Student: The target is mitochondrial succinate dehydrogenase assembly factor 2 from Paramecium.

Target sequence: MASKNFISKRVAEQFTKNIILPNRPKDLHSYQKMLMHRCTNLGMKELDIILGRWSQEFVPKMNYEELNQMESEILDLDTIDIYNLLLQVKVAEELKPLEQLKYVQEIRNYALKGLI

Starting nanobody: EVQLLESGGGEVQPGGSLRLSCAASGFTISTHYMSWYRQAPGKQREWVSTILTTGRTIYAESVKGRFTISRDNAKNTLYLQMSSLRAEDTAVYYCAAMKLRLGRRISLLSYKLSYWGQGTLVTVKP

Modelled complex:
């Protein structure tokens, strides 16, 4: 029984309950694996594909500080906000300040490159 | 019940300083992006500054170098230190919190993208 809305109340409840947000891993490899998994499992098909691809290409090359920055800029947001910020042309007003963030810019550019 | 209560507004001379506070209750501010917005009479609400969960800060161009956002997680309080104030900074200042998924889980009891305070007035004399 699918809702017309990608992020219905019911779907949001499922994501909240099924997402485990553990403490940040101390070692780089575990942190990379955790973030790549999260980037691929956000629950919106287009977002999982694009952010997942970006993460598979770039996360293995990133150090701990870069991963922490990317996590705070992207993965701290809920899925609807991530989708709006990264994949929609018209960004919601409350999200527009975040367009200046490094990984927001990089991933938006990556997504645009994939369309070309 | 989620509440954001701003304080610290008042009248100040140009070039003066003020510190705004925003006491939060009903949630933990470190699990949210916390922001200041302002609205001058007859104008649309304008974003001023945001502090991310990591403590990183971003600012509107009009306030960079003059305003500093900060927080005290132990007091669950957000601050805005304003200096070199100008007449155009006159506005009601609002504290806002953006819901994130990083609390134990994103709260489904709140369907708002953000929470807002009631505002505190800052007047910079001409």
């Amino acid at each position: 029984m699918a809702s017309k809305n990608f992020i219905s109340k019911r779907v949001a409840e499922q994501f909240t309950k099924n997402i485990i947000l553990p403490n940040r891993p101390k070692d780089l490899h575990s942190y990379q694996k955790m973030l790549m998994h999260r980037c691929t499992n956000l629950g919106m098909k287009e977002l999982d594909i694009i952010l997942g691809r970006w993460s598979q290409e770039f996360v293995p090359k990133m150090n701990y500080e870069e991963l922490n920055q990317m996590e705070s800029e992207i993965l701290d947001l809920d899925t609807i906000d991530i989708y709006n910020l990264l994949l929609q042309v018209k960004v919601a007003e409350e999200l527009k300040p975040l367009e200046q963030l490094k990984y927001v810019q990089e991933i938006r550019n990556y997504a645009l490159k994939g369309l070309i | 019940e989620v509440q954001l209560l701003e304080s610290g507004g008042g009248e100040v001379q140009p070039g003066g300083s003020l510190r705004l506070s925003c006491a939060a209750s009903g949630f933990t501010i470190s699990t949210h992006y916390m922001s200041w917005y302002r609205q001058a009479p007859g104008k649309q609400r304008e974003w001023v500054s945001t502090i991310l969960t990591t403590g990183r800060t971003i600012y509107a161009e009009s306030v960079k170098g003059r305003f500093t956002i900060s927080r005290d997680n132990a007091k669950n309080t957000l601050y805005l230190q304003m200096s070199s104030l100008r007449a155009e900074d006159t506005a009601v200042y609002y504290c806002a919190a953006m819901k994130l998924r990083l609390g134990r889980r994103i709260s489904l009891l709140s369907y708002k993208l953000s929470y807002w305070g009631q505002g505190t007035l800052v007047t910079v004399k001409p």

Tutor: Every structure and binding outcome we discuss is computed rather than measured.

Student: Numbering each chain sequentially, binder Ile58 touches target Gln100 and Leu101, binder Leu100 touches target Asp76 and Leu77, and binder Leu102 touches target Leu21. Does Ile58Leu + Leu100Pro + Leu102Pro bind more tightly than the parent, our best design so far?

Tutor: No, predicted binding is weaker. No reliable placement on the target emerges. Two prolines may distort CDR3, but this trial cannot separate the three replacements.

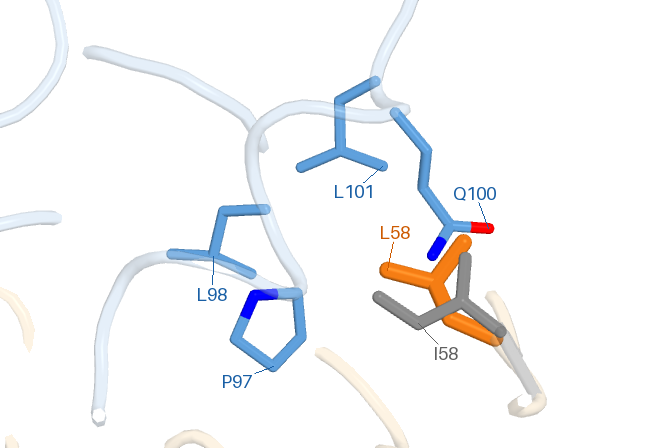
Ile58Leu, with the old side chain gray, the new one orange, and target Pro97, Leu98, Gln100 and Leu101 blue. These views use one predicted model apiece and draw its polar contacts as dashes; the text counts only contacts that most of the models share.

Student: Binder Arg101 in CDR3 lies against target Asp76, Leu77 and Asp78, sharing a backbone hydrogen bond with Asp76, near the target's similarly charged Arg38. Which binds more strongly, Ile58Leu + Arg101Tyr + Leu102Pro or the parent?

Tutor: The parent, by prediction. The variant's position is uncertain, so contacts cannot tell us which replacement is responsible.

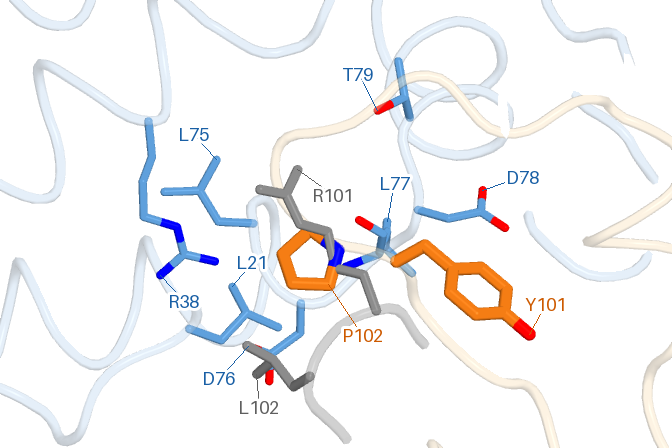
Arg101Tyr + Leu102Pro overlaid on the parent's pose, with target Leu21, Arg38, Asp76 and Asp78.

Student: How does Arg101Asp alone, reversing the charge near target Arg38, compare with the parent?

Tutor: Its predicted affinity falls short, and it has no dependable pose. Aspartate might suit target Arg38, but target Asp76 and Asp78 could repel it.

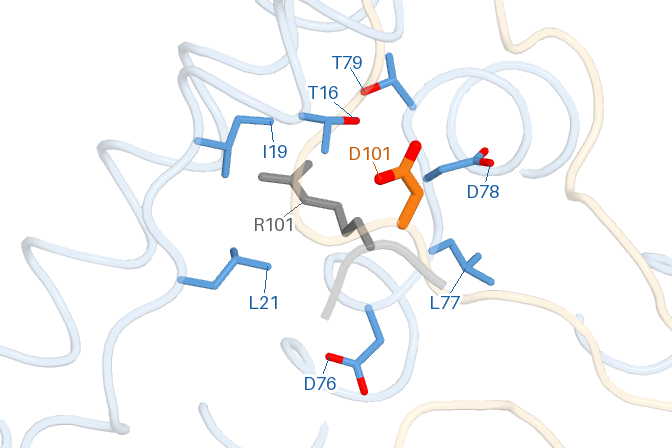
Arg101Asp overlaid on the parent's pose, with target Asp76, Leu77 and Asp78.

Student: Binder Tyr33 in CDR1 hydrogen-bonds to the backbone of target Ser72 and rests against target Leu77 and Leu98. Does Tyr33Arg improve binding?

Tutor: No, modelled binding declines, with no clear placement. Arginine can donate hydrogen bonds, but is probably a poor substitute for an aromatic ring beside two leucines.

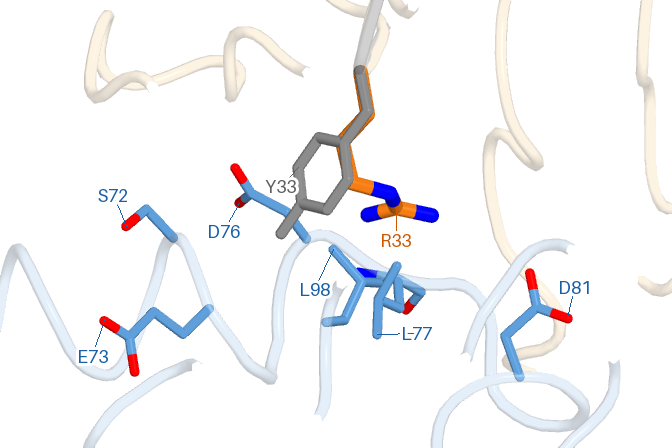
Tyr33Arg overlaid on the parent's pose, with target Ser72, Leu77 and Leu98.

Student: Binder Tyr111 in CDR3 makes no consistent target contact. Is Tyr111Gly an improvement?

Tutor: Yes, a predicted improvement, and this variant becomes the parent. Glycine makes no consistent contact either, so contacts do not explain the gain. Perhaps losing the bulky ring lets the loop settle more favorably.

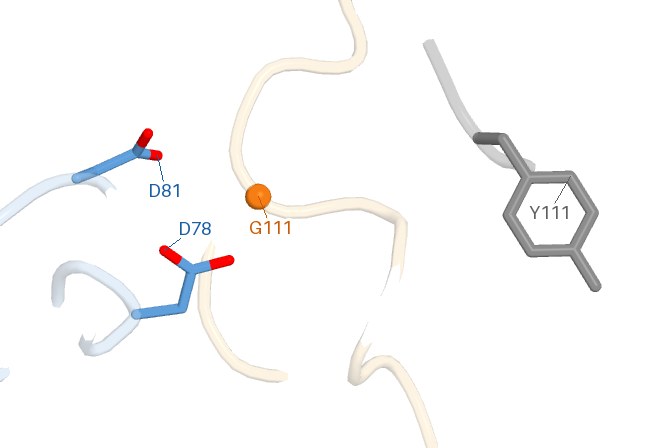
Tyr111Gly, with the earlier binder overlaid on the new pose, and target Asp78 and Asp81.

Student: Would Tyr33Met, replacing the ring beside target Ser72, Leu77 and Leu98, be a step backward?

Tutor: Yes, computed binding worsens greatly, and the pose is unreliable. Methionine is hydrophobic but lacks the hydroxyl. Together with the arginine trial, this suggests the site favors both a ring and a hydrogen bond donor.

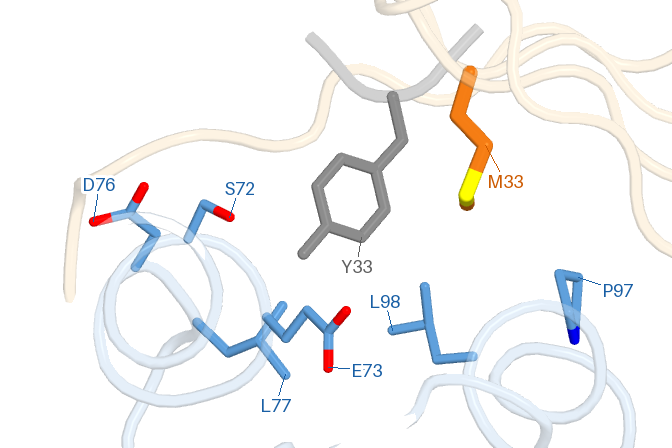
Tyr33Met with target Ser72, Glu73, Leu77 and Leu98.

Student: In this parent, binder Arg101 keeps its backbone bond to target Asp76, touches target Asp78 and remains near target Arg38. Does Arg101Val bind more tightly?

Tutor: No, binding is predicted to be far weaker, with no settled placement. Valine removes a positive charge beside two target aspartates, and its branching close to the backbone may also disturb the loop.

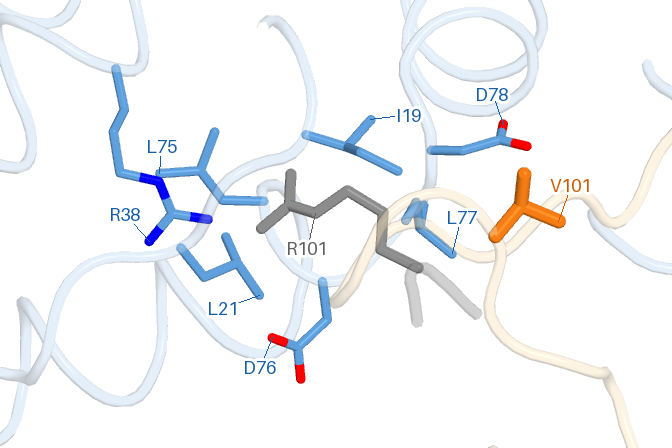
Arg101Val overlaid on the parent's pose, with target Arg38, Asp76 and Asp78.

Student: Binder Thr54 in CDR2 only grazes target Asn68 and Ser72, while binder Ile58 and Arg101 sit as last described. How does Thr54Asn + Ile58Leu + Arg101Thr rank against the parent?

Tutor: The parent is expected to bind far more strongly. The variant has no trustworthy pose. Threonine branches like valine, making Arg101Thr a suspect, though this trial does not isolate it.

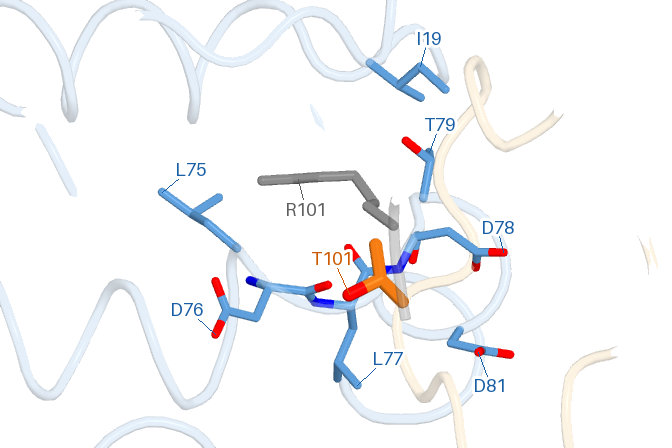
Arg101Thr overlaid on the parent's pose, with target Asp76, Leu77 and Asp78.

Student: How does Arg101Glu, at that same spot by target Asp76 and Asp78, compare in affinity?

Tutor: It falls far short of the parent in the predictions, and its contacts are uncertain. As with aspartate, a negative charge probably suits this acidic loop poorly.

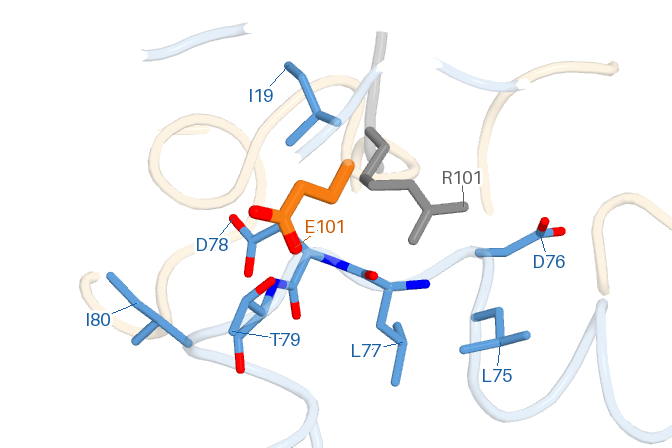
Arg101Glu overlaid on the parent's pose, with target Asp76, Asp78 and Thr79.

Student: Binder Met98 in CDR3 lies against target Glu94, Leu95 and Leu98. Does Met98Trp improve binding?

Tutor: No, predicted binding is on a par, so methionine stays. Tryptophan touches both leucines but not target Glu94, and as the binder shifts, its Arg56 leaves target Gln69. This helical patch seems to accept either hydrophobic side chain without rewarding extra bulk.

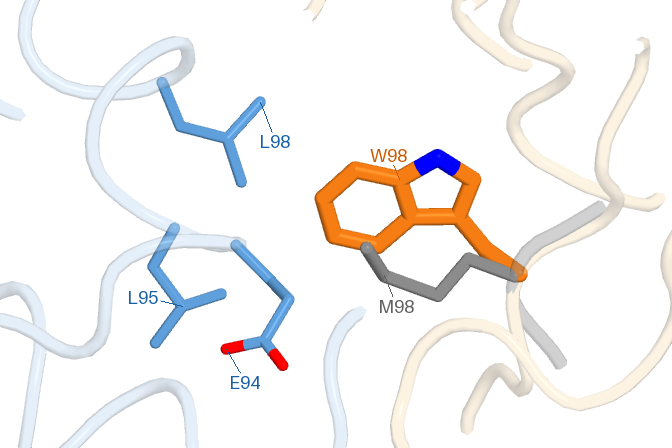
Met98Trp, with the parent overlaid on the new pose, and target Glu94, Leu95 and Leu98.

Student: Is Arg101Ile an improvement over the arginine that meets target Asp76 and Asp78?

Tutor: No, a large predicted regression. The binder moves, bringing its Thr54 against target Ser72, but isoleucine holds no lasting contact, even through its backbone. Lost charge and branching may both matter, as with valine.

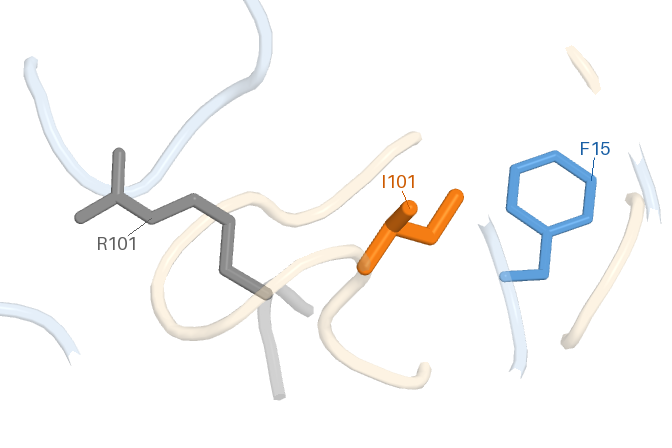
Arg101Ile, with the parent overlaid on the new pose, and target Phe15.

Student: Would Arg101Ser, putting a small polar residue by those aspartates, be a step backward?

Tutor: Yes, modelled binding worsens. Despite a shifted pose, serine keeps the backbone bond to target Asp76 and the contact with target Asp78. That may explain why it costs less than isoleucine, while suggesting that arginine's length or charge also contributes.

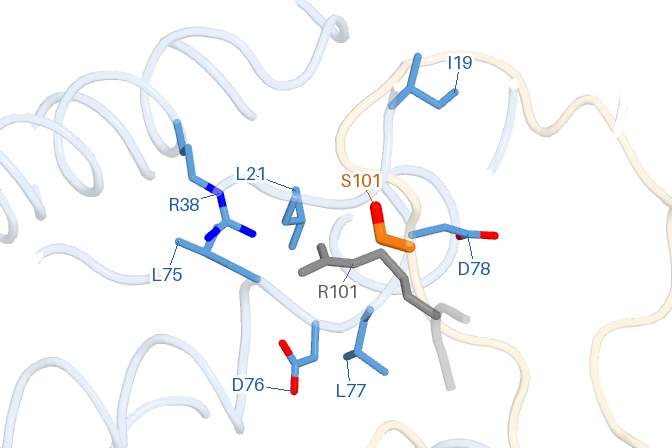
Arg101Ser with target Arg38, Asp76 and Asp78.

Student: Does Thr54Asn alone, where threonine just brushes target Asn68 and Ser72, bind more tightly than the parent?

Tutor: Yes, it is predicted to bind more tightly and is carried forward. The pose adjusts, and asparagine sits against target Ser72, forming hydrogen bonds through both backbone and side chain. Binder Thr53 bonds to that serine too. The longer amide probably reaches this polar helix surface better, so the earlier triple's loss likely involves its other replacements.

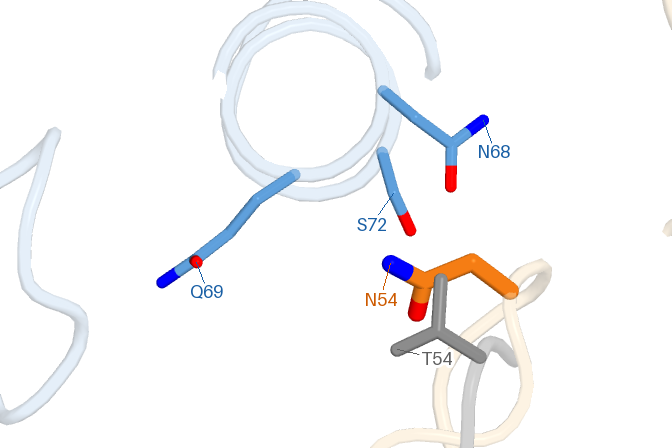
Thr54Asn with target Asn68, Gln69 and Ser72.

Student: Binder Arg56 in CDR2 touches target Gln69. In CDR3, Leu102 now has no consistent contact, and Ile106 grazes target Thr16. Which binds more strongly, Arg56Tyr + Leu102Met + Ile106Gln or the parent?

Tutor: The variant appears stronger in the predictions and becomes the parent. Binder Tyr56 spans target Gln69 and Leu101, binder Met102 reaches target Phe15 and Ile19, and binder Gln106 has no regular partner. As the pose shifts, binder Asn54 trades a hydrogen bond to target Ser72 for one to target Gln69, and binder Lys99 loses its salt bridge to target Asp78. Added hydrophobic contact plausibly outweighs that loss, but no single replacement can take the credit.

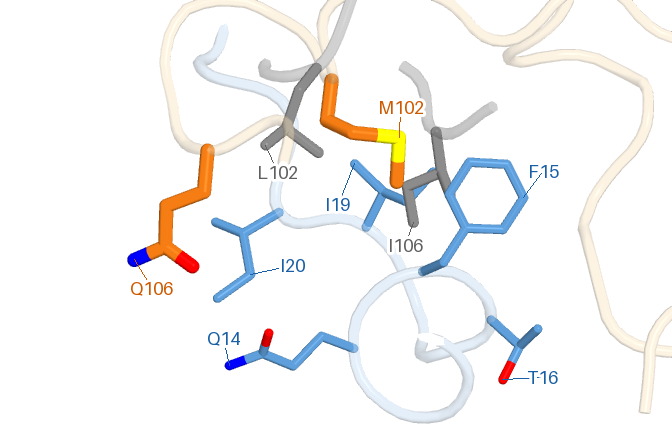
Leu102Met + Ile106Gln with target Phe15, Thr16 and Ile19.

Student: Binder Leu100 rests on target Asp76 and Leu77, while Leu108 and Leu113, also in CDR3, lack lasting contacts. Does Leu100Gln + Leu108Phe + Leu113Glu improve binding?

Tutor: No, computed binding declines sharply, leaving no credible pose. Polar glutamine may cover target Leu77 poorly, though either other replacement could disrupt the loop.

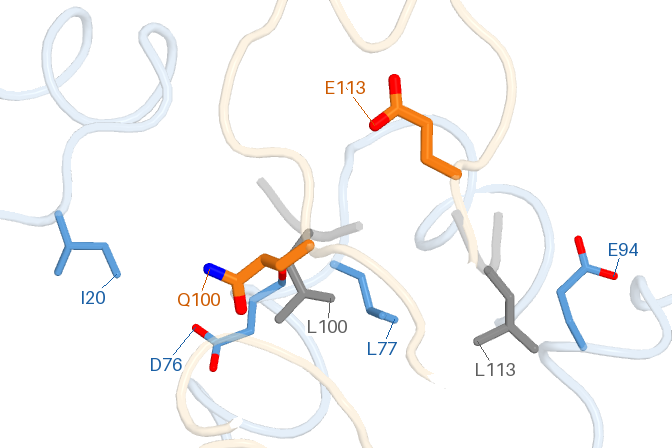
Leu100Gln + Leu113Glu with target Ile20, Asp76, Leu77 and Glu94.

Student: Which design is best overall?

Tutor: The one carrying Thr54Asn + Arg56Tyr + Leu102Met + Ile106Gln + Tyr111Gly. Its predicted binding is far better than the start's, and its interface is modelled with confidence.

Its sequence: EVQLLESGGGEVQPGGSLRLSCAASGFTISTHYMSWYRQAPGKQREWVSTILTNGYTIYAESVKGRFTISRDNAKNTLYLQMSSLRAEDTAVYYCAAMKLRMGRRQSLLSGKLSYWGQGTLVTVKP

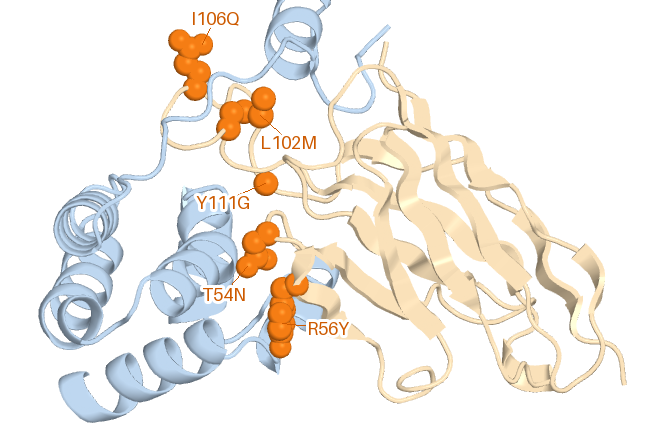
The whole final complex, with the target pale blue, the binder pale orange and side chains that differ from the start as orange spheres.

Student: What does this target want from a binder?

Tutor: The predictions favor hydrophobic contact edged with hydrogen bonds. In CDR1, they favor Tyr33, which covers target Leu77 and Leu98 while bonding to the backbone of target Ser72 and Glu73. In CDR2, the best design has polar Thr53 and Asn54 bonding to target Asp76 and Gln69 respectively, with Leu52, Tyr56 and Ile58 gathered around target Leu101.

In CDR3, they favor Arg101, which in the best design bonds to target Thr79 and the backbone of target Asp76. Methionine or tryptophan serves at binder position 98 against target Leu95, and glycine is preferred to tyrosine at 111. Hydrophobic Leu100 on target Leu77 and Met102 on target Phe15 and Ile19 also look useful, although they are tested only through combined replacements.

The predictions argue against replacing binder Tyr33 or Arg101, even though the arginine's closeness to target Arg38 in earlier designs looks unfavorable. CDR3 prolines and Ile58Leu appear only in losing combinations, so they warrant caution, with their individual effects unknown.